The target is a DUF7848 domain-containing protein from Streptomyces, possibly a single domain of it.

Target sequence: MSLGNEDDKPPLYSAECVQCPEKSEPHEEQESPELWCLMHAGRAHHWEFRGIVTNFFKVTPEEHLGQQ

Starting nanobody, numbered sequentially along the chain: QVQLQESGGGLVQAGGSLRLSCAASGHTFSISAMGWFRQAPGKEREFVGAIIWKSGTTSYADSVKDRFTISRDNAKNTVYLEMNNLKPEDTAVYYCAALKRLRPGEGQILLTIYWGQGTQVTVSS

Folding the sequences together gives this model.
Amino acid sequence: MSLGNEDDKPPLYSAECVQCPEKSEPHEEQESPELWCLMHAGRAHHWEFRGIVTNFFKVTPEEHLGQQ
Amino acid sequence: QVQLQESGGGLVQAGGSLRLSCAASGHTFSISAMGWFRQAPGKEREFVGAIIWKSGTTSYADSVKDRFTISRDNAKNTVYLEMNNLKPEDTAVYYCAALKRLRPGEGQILLTIYWGQGTQVTVSS
Repeated sequence: MSLGNEDDKPPLYSAECVQCPEKSEPHEEQESPELWCLMHAGRAHHWEFRGIVTNFFKVTPEEHLGQQ
Repeated sequence: QVQLQESGGGLVQAGGSLRLSCAASGHTFSISAMGWFRQAPGKEREFVGAIIWKSGTTSYADSVKDRFTISRDNAKNTVYLEMNNLKPEDTAVYYCAALKRLRPGEGQILLTIYWGQGTQVTVSS
């Protein structure tokens, strides 16, 4: 077996507040979660956040035939 | 630490223009976005607009769209808010904010926000 990031699934980025349960939507770029953090901070006076990167992995079995 | 210093506030007549500046100093290399907020007396602090530092992409609240413009000067670590066609309802204390990425050394990414002290904008009719 081999592990690898699937090339056609880019990572997703999100943010979550560490001071309440609110989270951003996931996005394919970092900027939208960063904007969400600023908007949340203005509304909630919360200023610490966890940045999250979600990677996708596909485990591909190797062929198990004596020809390998 | 990051320190933010706003400037450029003051009194202006309705229909006028004003330019705010916010200079960032200290440990600025990991600032990922900067923004402007405002708070009128008796109201909650509200988002005005932001700029993503790397790309220069801007976003604005609907109430100021087409009247306000955010720009930056990377060499000075400074963000600007150009305010045009000002209205009495734009009267508020304007705050600069910076979103900074922190890497505490265990692979965890934390984001924290620094605030300026605010600058008063008063729009008379």

All structures and binding effects described here are computed, and none has been measured.

## Mutant 1: L99A and I113F

Both substitutions lie in the binder's CDR3. Leu99 rests against Glu34, Cys37 and Leu38 on the target helix. Ile113 contacts target Leu38, Ala41 and Phe49 and forms a backbone hydrogen bond with Trp47.

If L99A and I113F are introduced, binding is predicted to weaken, so the starting nanobody remains the working design. The mutant cannot be placed reliably on the target. Alanine may leave a gap and phenylalanine may crowd its neighbors, but the two effects cannot be separated.

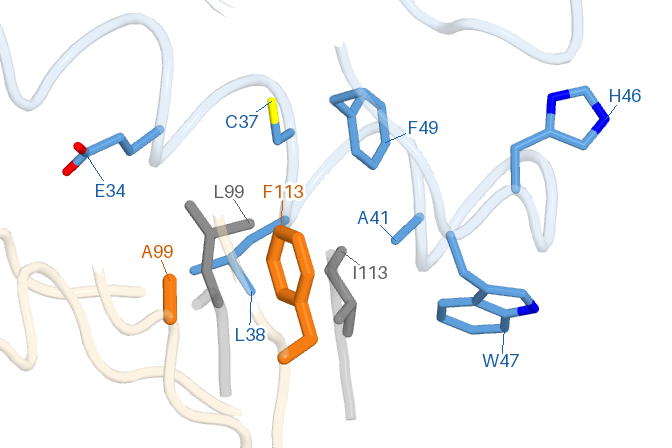
L99A and I113F near target Glu34, Cys37, Leu38, Ala41, Trp47 and Phe49, with old side chains gray, new ones orange and target residues blue. Here and below, any dashes link polar atoms that lie close in one sampled model; the text follows the consensus of the predictions, so the two can differ.

## Mutant 2: L99S and R101F

Leu99, which lies on the target helix, changes together with CDR3 residue Arg101, which hydrogen-bonds to target Gln30 and forms a salt bridge with Glu34.

This variant is predicted to bind worse and is dropped. Again no dependable binding mode emerges. Serine offers little nonpolar surface and phenylalanine cannot pair with a carboxylate, so either could contribute.

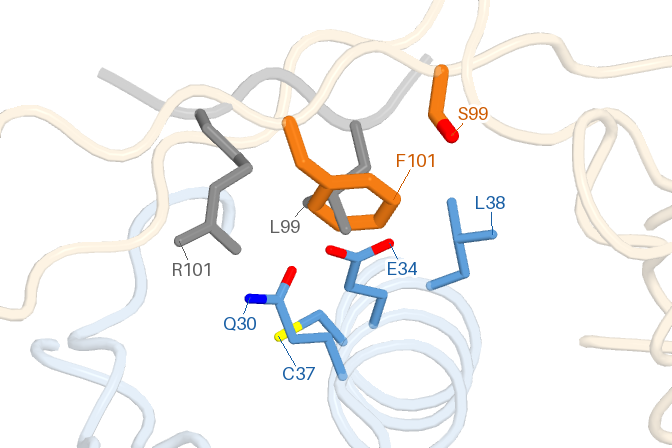
L99S and R101F with target Gln30, Glu34, Cys37 and Leu38.

## Mutant 3: S59V

Ser59, in the binder's CDR2, sits against target Leu35.

Introducing S59V is expected to leave binding intact, and the working design is unchanged. Valine touches the same leucine. Binder Glu44 and Arg45 reach target His45, while contact with target Ala41 passes from Ile113 and Trp115 to framework Phe37. Contacts seem to be redistributed with no net benefit.

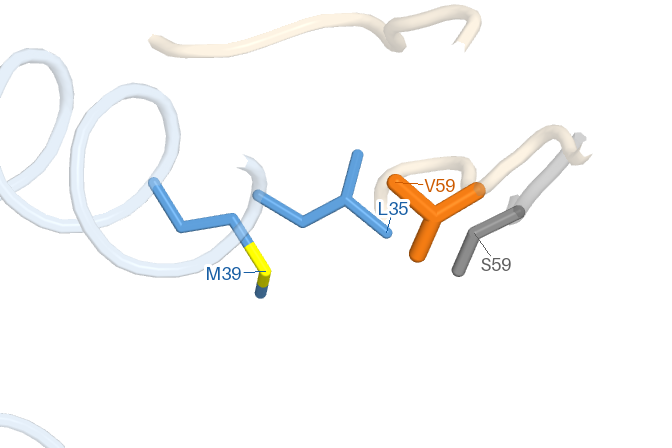
S59V with target Leu35 and Met39.

## Mutant 4: R101H and T112V

Binder Arg101 engages target Gln30 and Glu34, and Thr112, also in CDR3, hydrogen-bonds to the backbone of target Trp47.

With both substitutions, predicted binding stays about the same, and neither is kept. His101 hydrogen-bonds to Glu34, whereas Val112, lacking a hydroxyl, only brushes Trp47 and Glu48. Binder Ser55 gains a hydrogen bond to target Glu31. The original polar contacts appear replaceable.

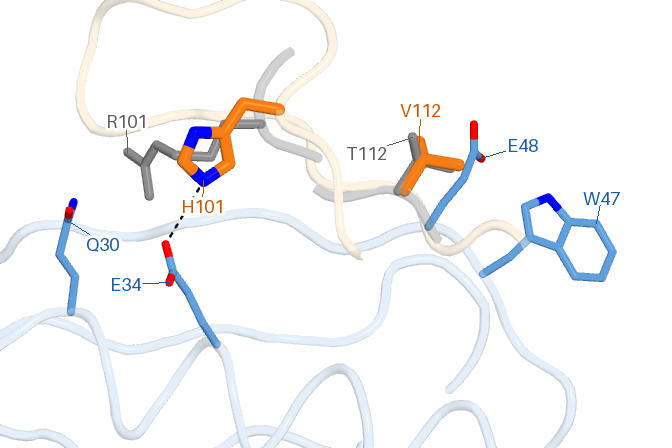
R101H and T112V with target Gln30, Glu34, Trp47 and Glu48.

## Mutant 5: L110M

Leu110, in the binder's CDR3, only grazes Phe49 on the target strand.

The L110M variant brings no predicted gain or loss and is set aside. Methionine skims target Val18, Phe49 and Arg50, probably too lightly to matter. Binder Gln108 meets target Arg50 and Trp115 meets Trp47, but Ile113 and Trp115 lose Ala41.

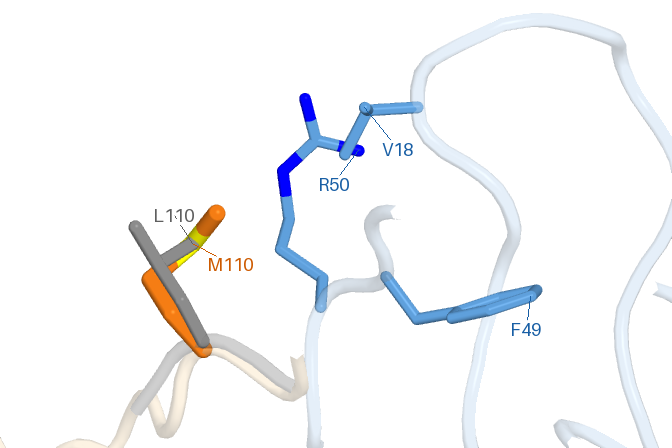
L110M with target Val18, Phe49 and Arg50.

## Mutant 6: L99Q

Here binder Leu99, in contact with target Glu34, Cys37 and Leu38, changes alone.

Introducing L99Q is predicted to leave binding much as it is, so leucine stays. Glutamine still lies against Glu34 and Leu38 and hydrogen-bonds to their backbone. This may offset the loss of other binder contacts: Ser59 with target Leu35, Arg101 with Gln30, and Ile109 with Gly51. The position therefore tolerates a polar residue, perhaps provided it is long and flexible enough to fill leucine's place.

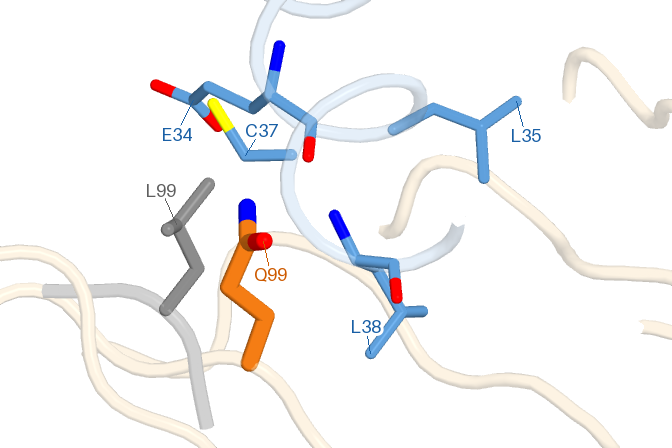
L99Q with target Glu34, Leu35, Cys37 and Leu38.

## Mutant 7: S32N

Ser32, in the binder's CDR1, makes only marginal contact with target Glu34.

If S32N is introduced, binding is expected to stay about the same, and the working design stands. Asparagine lies against Glu34 and hydrogen-bonds to it, but binder Arg101 loses its links to both Glu34 and Gln30. The glutamate seems simply to exchange partners.

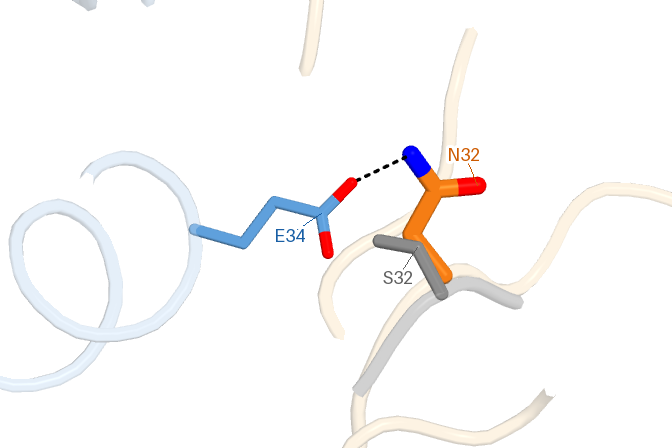
S32N with target Glu34.

## Mutant 8: A33L

Binder Ala33, also in CDR1, lightly touches target Leu38.

The A33L variant is neutral in the prediction and is not retained. Leucine reaches target Glu34, Leu35 and Leu38, and the binder shifts. Framework Glu44 and Phe47 gain contacts with target His45 and Gly42, respectively. However, Leu99 leaves target Cys37, and Ile109 and Leu111 lose their backbone bonds to the target strand. Better coverage of the helix apparently comes at the expense of strand pairing.

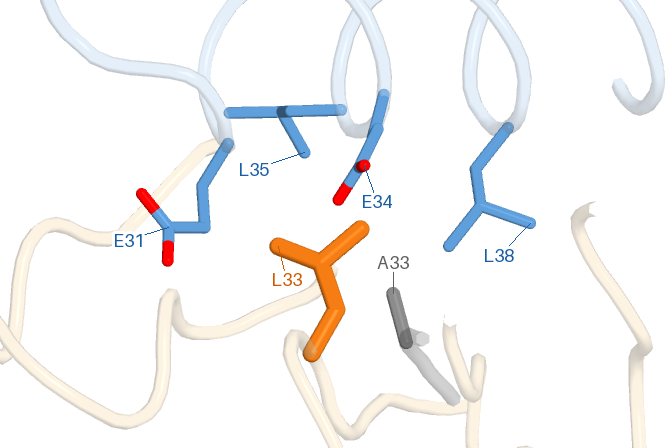
A33L with target Glu31, Glu34, Leu35 and Leu38.

## Mutant 9: L99H and I109D

Binder Leu99 contacts the target helix, while Ile109, in CDR3, forms a backbone hydrogen bond with target Gly51.

Introducing this pair lowers predicted binding, and it is discarded. No trustworthy complex is obtained. A rigid histidine ring may fit less easily than leucine or glutamine, and aspartate is a poor strand former. All the unfavorable mutants so far replace Leu99, but each carries a second substitution, so the evidence is only suggestive.

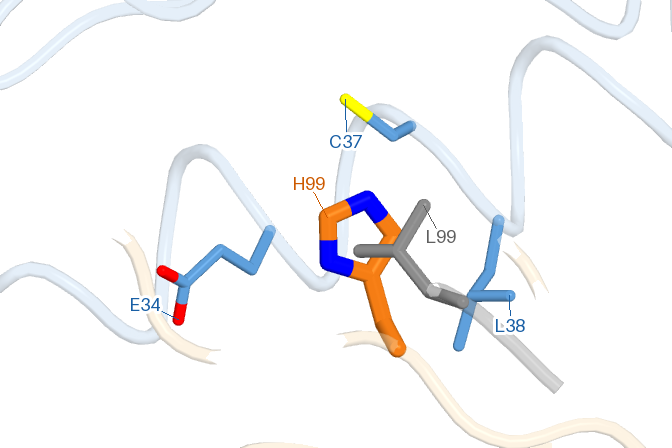
L99H with target Glu34, Cys37 and Leu38.

## Mutant 10: S59I and L110W

Binder Ser59 adjoins target Leu35, and Leu110 makes glancing contact with target Phe49.

If both are enlarged in this way, modelled binding stays about the same, and the working design is unchanged. Ile59 keeps the Leu35 contact, and Trp110 rests on target Val18. These positions probably lie at the rim, where extra bulk fits but earns little.

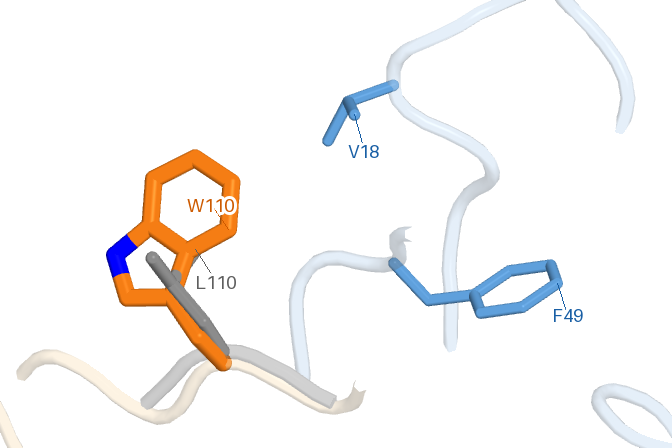
L110W with target Val18 and Phe49.

## Mutant 11: L110R

Binder Leu110, with its slight hold on target Phe49, now becomes a charged residue.

The L110R variant shows neither gain nor loss in predicted binding and is left behind. Arginine forms a salt bridge with target Glu48. An exposed ion pair often does little more than repay the cost of displacing water, which could explain why arginine fares like methionine and tryptophan here.

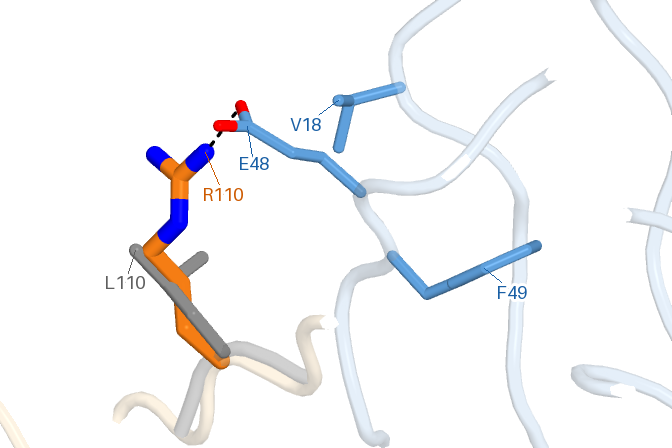
L110R with target Val18, Glu48 and Phe49.

## Mutant 12: S32A and R101G

Binder Ser32 grazes target Glu34, and Arg101 bonds to both Glu34 and Gln30.

Introducing S32A and R101G is expected to preserve binding, and neither is adopted. Ala32 settles against Glu34, which Gly101 scarcely reaches. Binder Ser55 gains a hydrogen bond to target Glu31 and Leu111 contacts Gly51, while Ile113 loses Ala41. Either the arginine contributes little or these adjustments compensate for it.

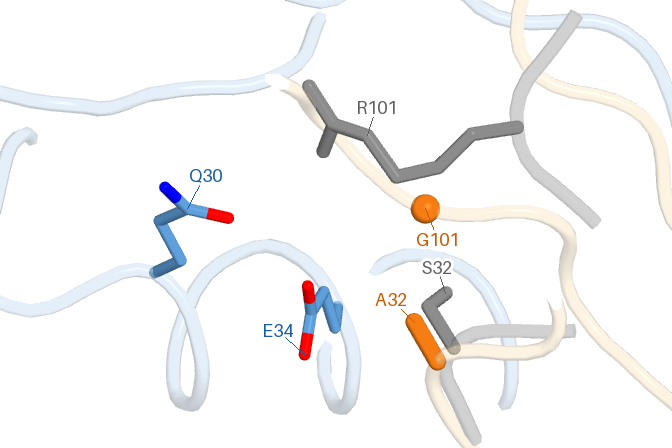
R101G and S32A with target Gln30 and Glu34.

## Mutant 13: R101S

This mutant changes only binder Arg101, the partner of target Gln30 and Glu34.

If R101S is introduced, predicted binding stays about the same, so the working design remains. Serine makes no lasting contact with the target, which indicates that the salt bridge is dispensable. The setback in mutant 2 therefore more likely reflects L99S or the added phenylalanine than the missing arginine.

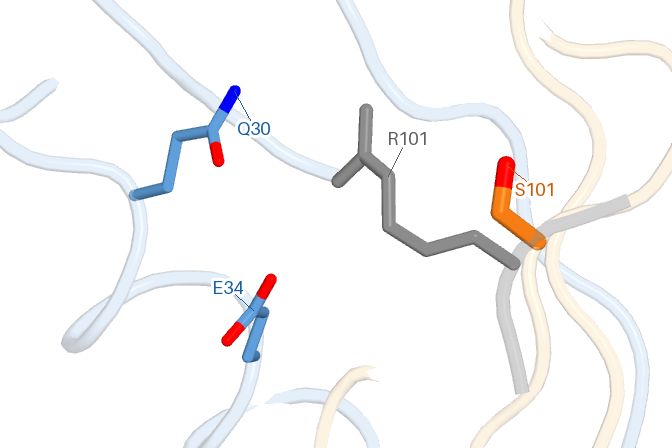
R101S with target Gln30 and Glu34.

## Mutant 14: S32N and S55A

Binder Ser32 just reaches target Glu34, and Ser55, in CDR2, has no consistent target contact.

This variant offers no predicted gain or loss and is not kept. Ala55 only brushes target Glu31. As in mutant 7, Asn32 bonds to Glu34 while Arg101 lets go of Glu34 and Gln30, supporting the idea that the two binder residues compete.

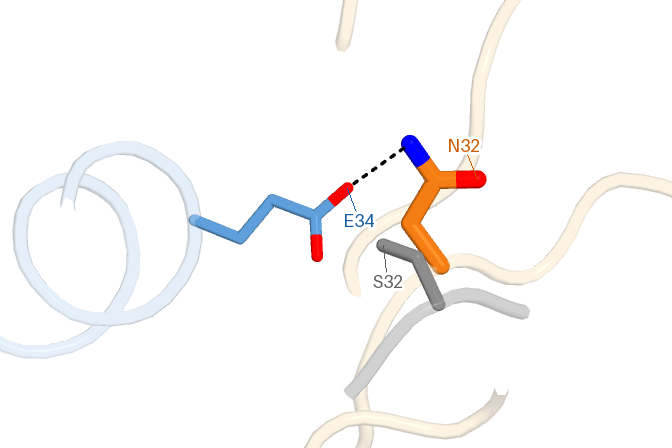
S32N with target Glu34.

## Mutant 15: I109L

Binder Ile109 pairs with target Gly51 through its backbone.

Introducing I109L leaves computed binding intact, and isoleucine stays. Leucine keeps the hydrogen bond and also lies against Gly51. Binder Ser55 picks up target Glu31 and Trp115 picks up Trp47, while Ile113 and Trp115 lose Ala41. A main-chain interaction is probably indifferent to so conservative an exchange.

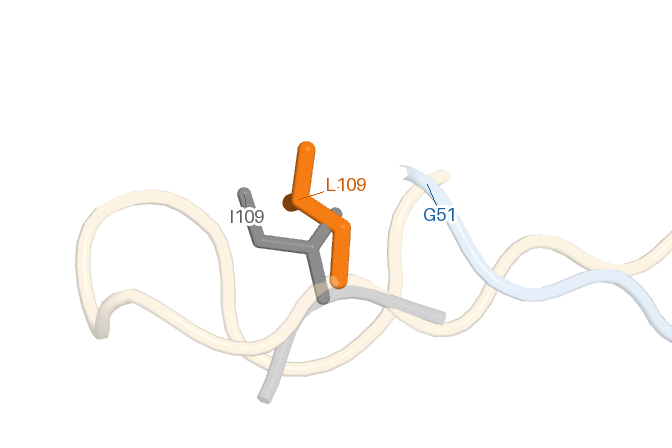
I109L with target Gly51.

## Mutant 16: L111Y

Leu111, in the binder's CDR3, lies against target Phe49 and forms a backbone hydrogen bond with it.

If L111Y is introduced, binding is predicted to improve greatly, and this mutant becomes the working design. Tyrosine preserves both interactions with Phe49, extends across target Gly51 and Glu34, and hydrogen-bonds to Glu34. Binder Ser55 also bonds to target Glu31, and Ile109 closes against Gly51.

The likely explanation is that tyrosine spans the target's strand and helix. Glycine leaves room for a flat ring, and the hydroxyl at the ring's tip can reach the glutamate. Unlike Asn32, it engages Glu34 without costing other contacts.

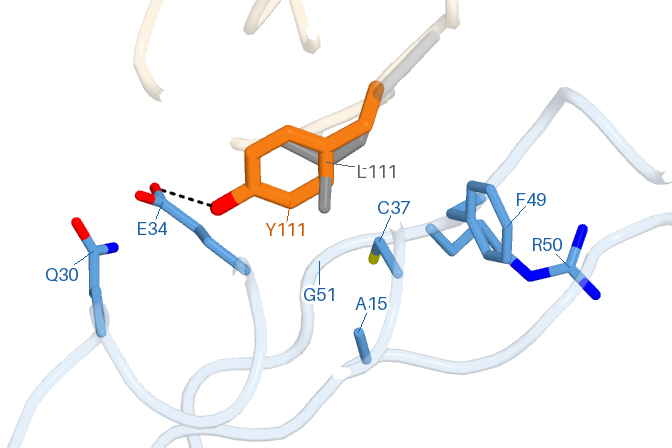
L111Y with target Gln30, Glu34, Cys37, Phe49, Arg50 and Gly51.

## Mutant 17: I109T and I113V

In the Tyr111 working design, binder Ile109 touches target Gly51 and bonds to its backbone. Ile113 contacts target Leu38, Ala41, Trp47 and Phe49, with a backbone bond to Trp47.

This variant is predicted to bind better, and both substitutions join L111Y in the working design. Thr109 keeps only the backbone bond, while Val113 retains all of isoleucine's contacts. In the framework, Phe37 gains contact with target Met39, and Arg45 hydrogen-bonds to target His45.

Both new residues are small and beta-branched, which suits a strand, and they may let the binder seat more closely. Neither is tested alone, so the credit belongs to the pair.

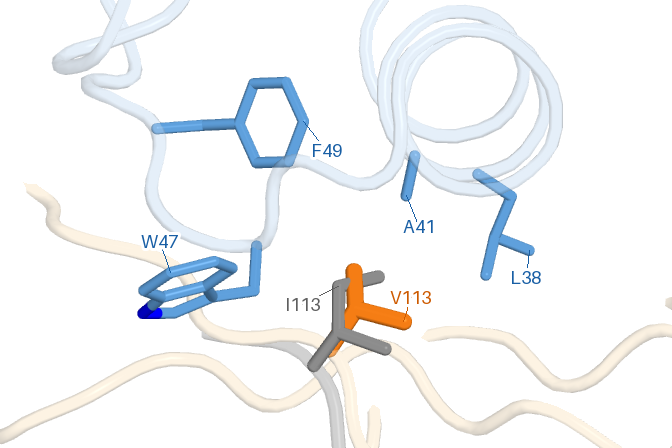
I113V with target Leu38, Ala41, Trp47 and Phe49.

## Mutant 18: S32A and Q108E

In the updated working design, Ser32 skims target Glu34, and CDR3 residue Gln108 skims target Arg50 and Gly51.

Introducing S32A and Q108E is expected to leave binding about the same, and neither is carried forward. Ala32 remains marginal, and Glu108 forms no stable contact despite the nearby Arg50, perhaps because it stays solvated. Binder Tyr111 gains a hydrogen bond to target Gln30, with no evident benefit.

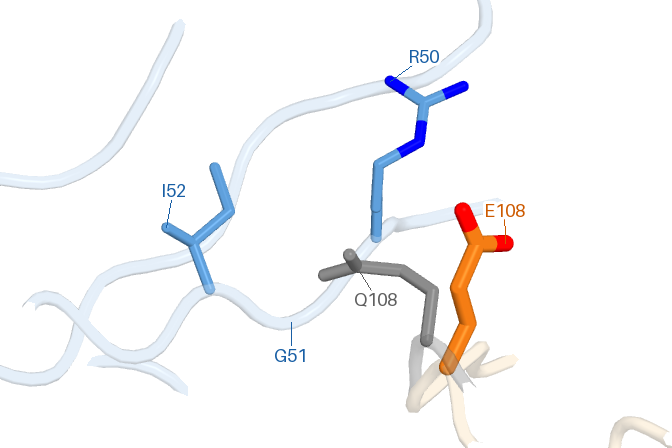
Q108E with target Arg50, Gly51 and Ile52.

## What the target asks of a binder

The best design overall carries I109T, L111Y and I113V. It is predicted to bind far better than the starting nanobody, through a confidently modelled interface.

Final sequence: QVQLQESGGGLVQAGGSLRLSCAASGHTFSISAMGWFRQAPGKEREFVGAIIWKSGTTSYADSVKDRFTISRDNAKNTVYLEMNNLKPEDTAVYYCAALKRLRPGEGQTLYTVYWGQGTQVTVSS

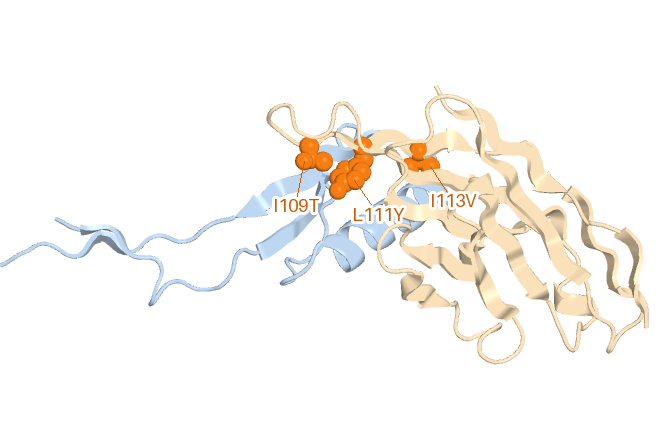
The final complex, with the target pale blue, the binder pale orange and the side chains that differ from the start as orange spheres.

The predictions favor a CDR3 that runs alongside the target strand, with binder positions 109, 111 and 113 making backbone bonds to Gly51, Phe49 and Trp47. The clearest preference is for tyrosine at 111, which links that strand to Glu34 on the helix. Compact, beta-branched residues are favored together on either side: threonine at 109, and valine at 113 among target Leu38, Ala41, Trp47 and Phe49.

The target helix is covered mainly by nonpolar side chains. Binder Leu99 lies over Glu34, Cys37 and Leu38, although glutamine is tolerated there. Framework Phe37, Phe47 and Trp115 cover target Leu35, Leu38, Met39, Ala41 and Gly42. At the edges, binder Ser55 and Thr57 hydrogen-bond to target Glu31, and Arg45 to Gly42 and His45. Several of these residues are never varied, so their roles are inferred from the model alone.

The predictions give little reason to add bulk or polar contacts at binder positions 32, 59 and 110, or to insist on arginine at 101. Leucine at 33 disturbs the strand pairing for no net gain. The combinations to avoid put alanine, serine or histidine at 99 with, respectively, phenylalanine at 113, phenylalanine at 101 or aspartate at 109. Overall, the predictions favor keeping the backbone pairing and the nonpolar cover of the helix, and bridging the two with a well-placed tyrosine.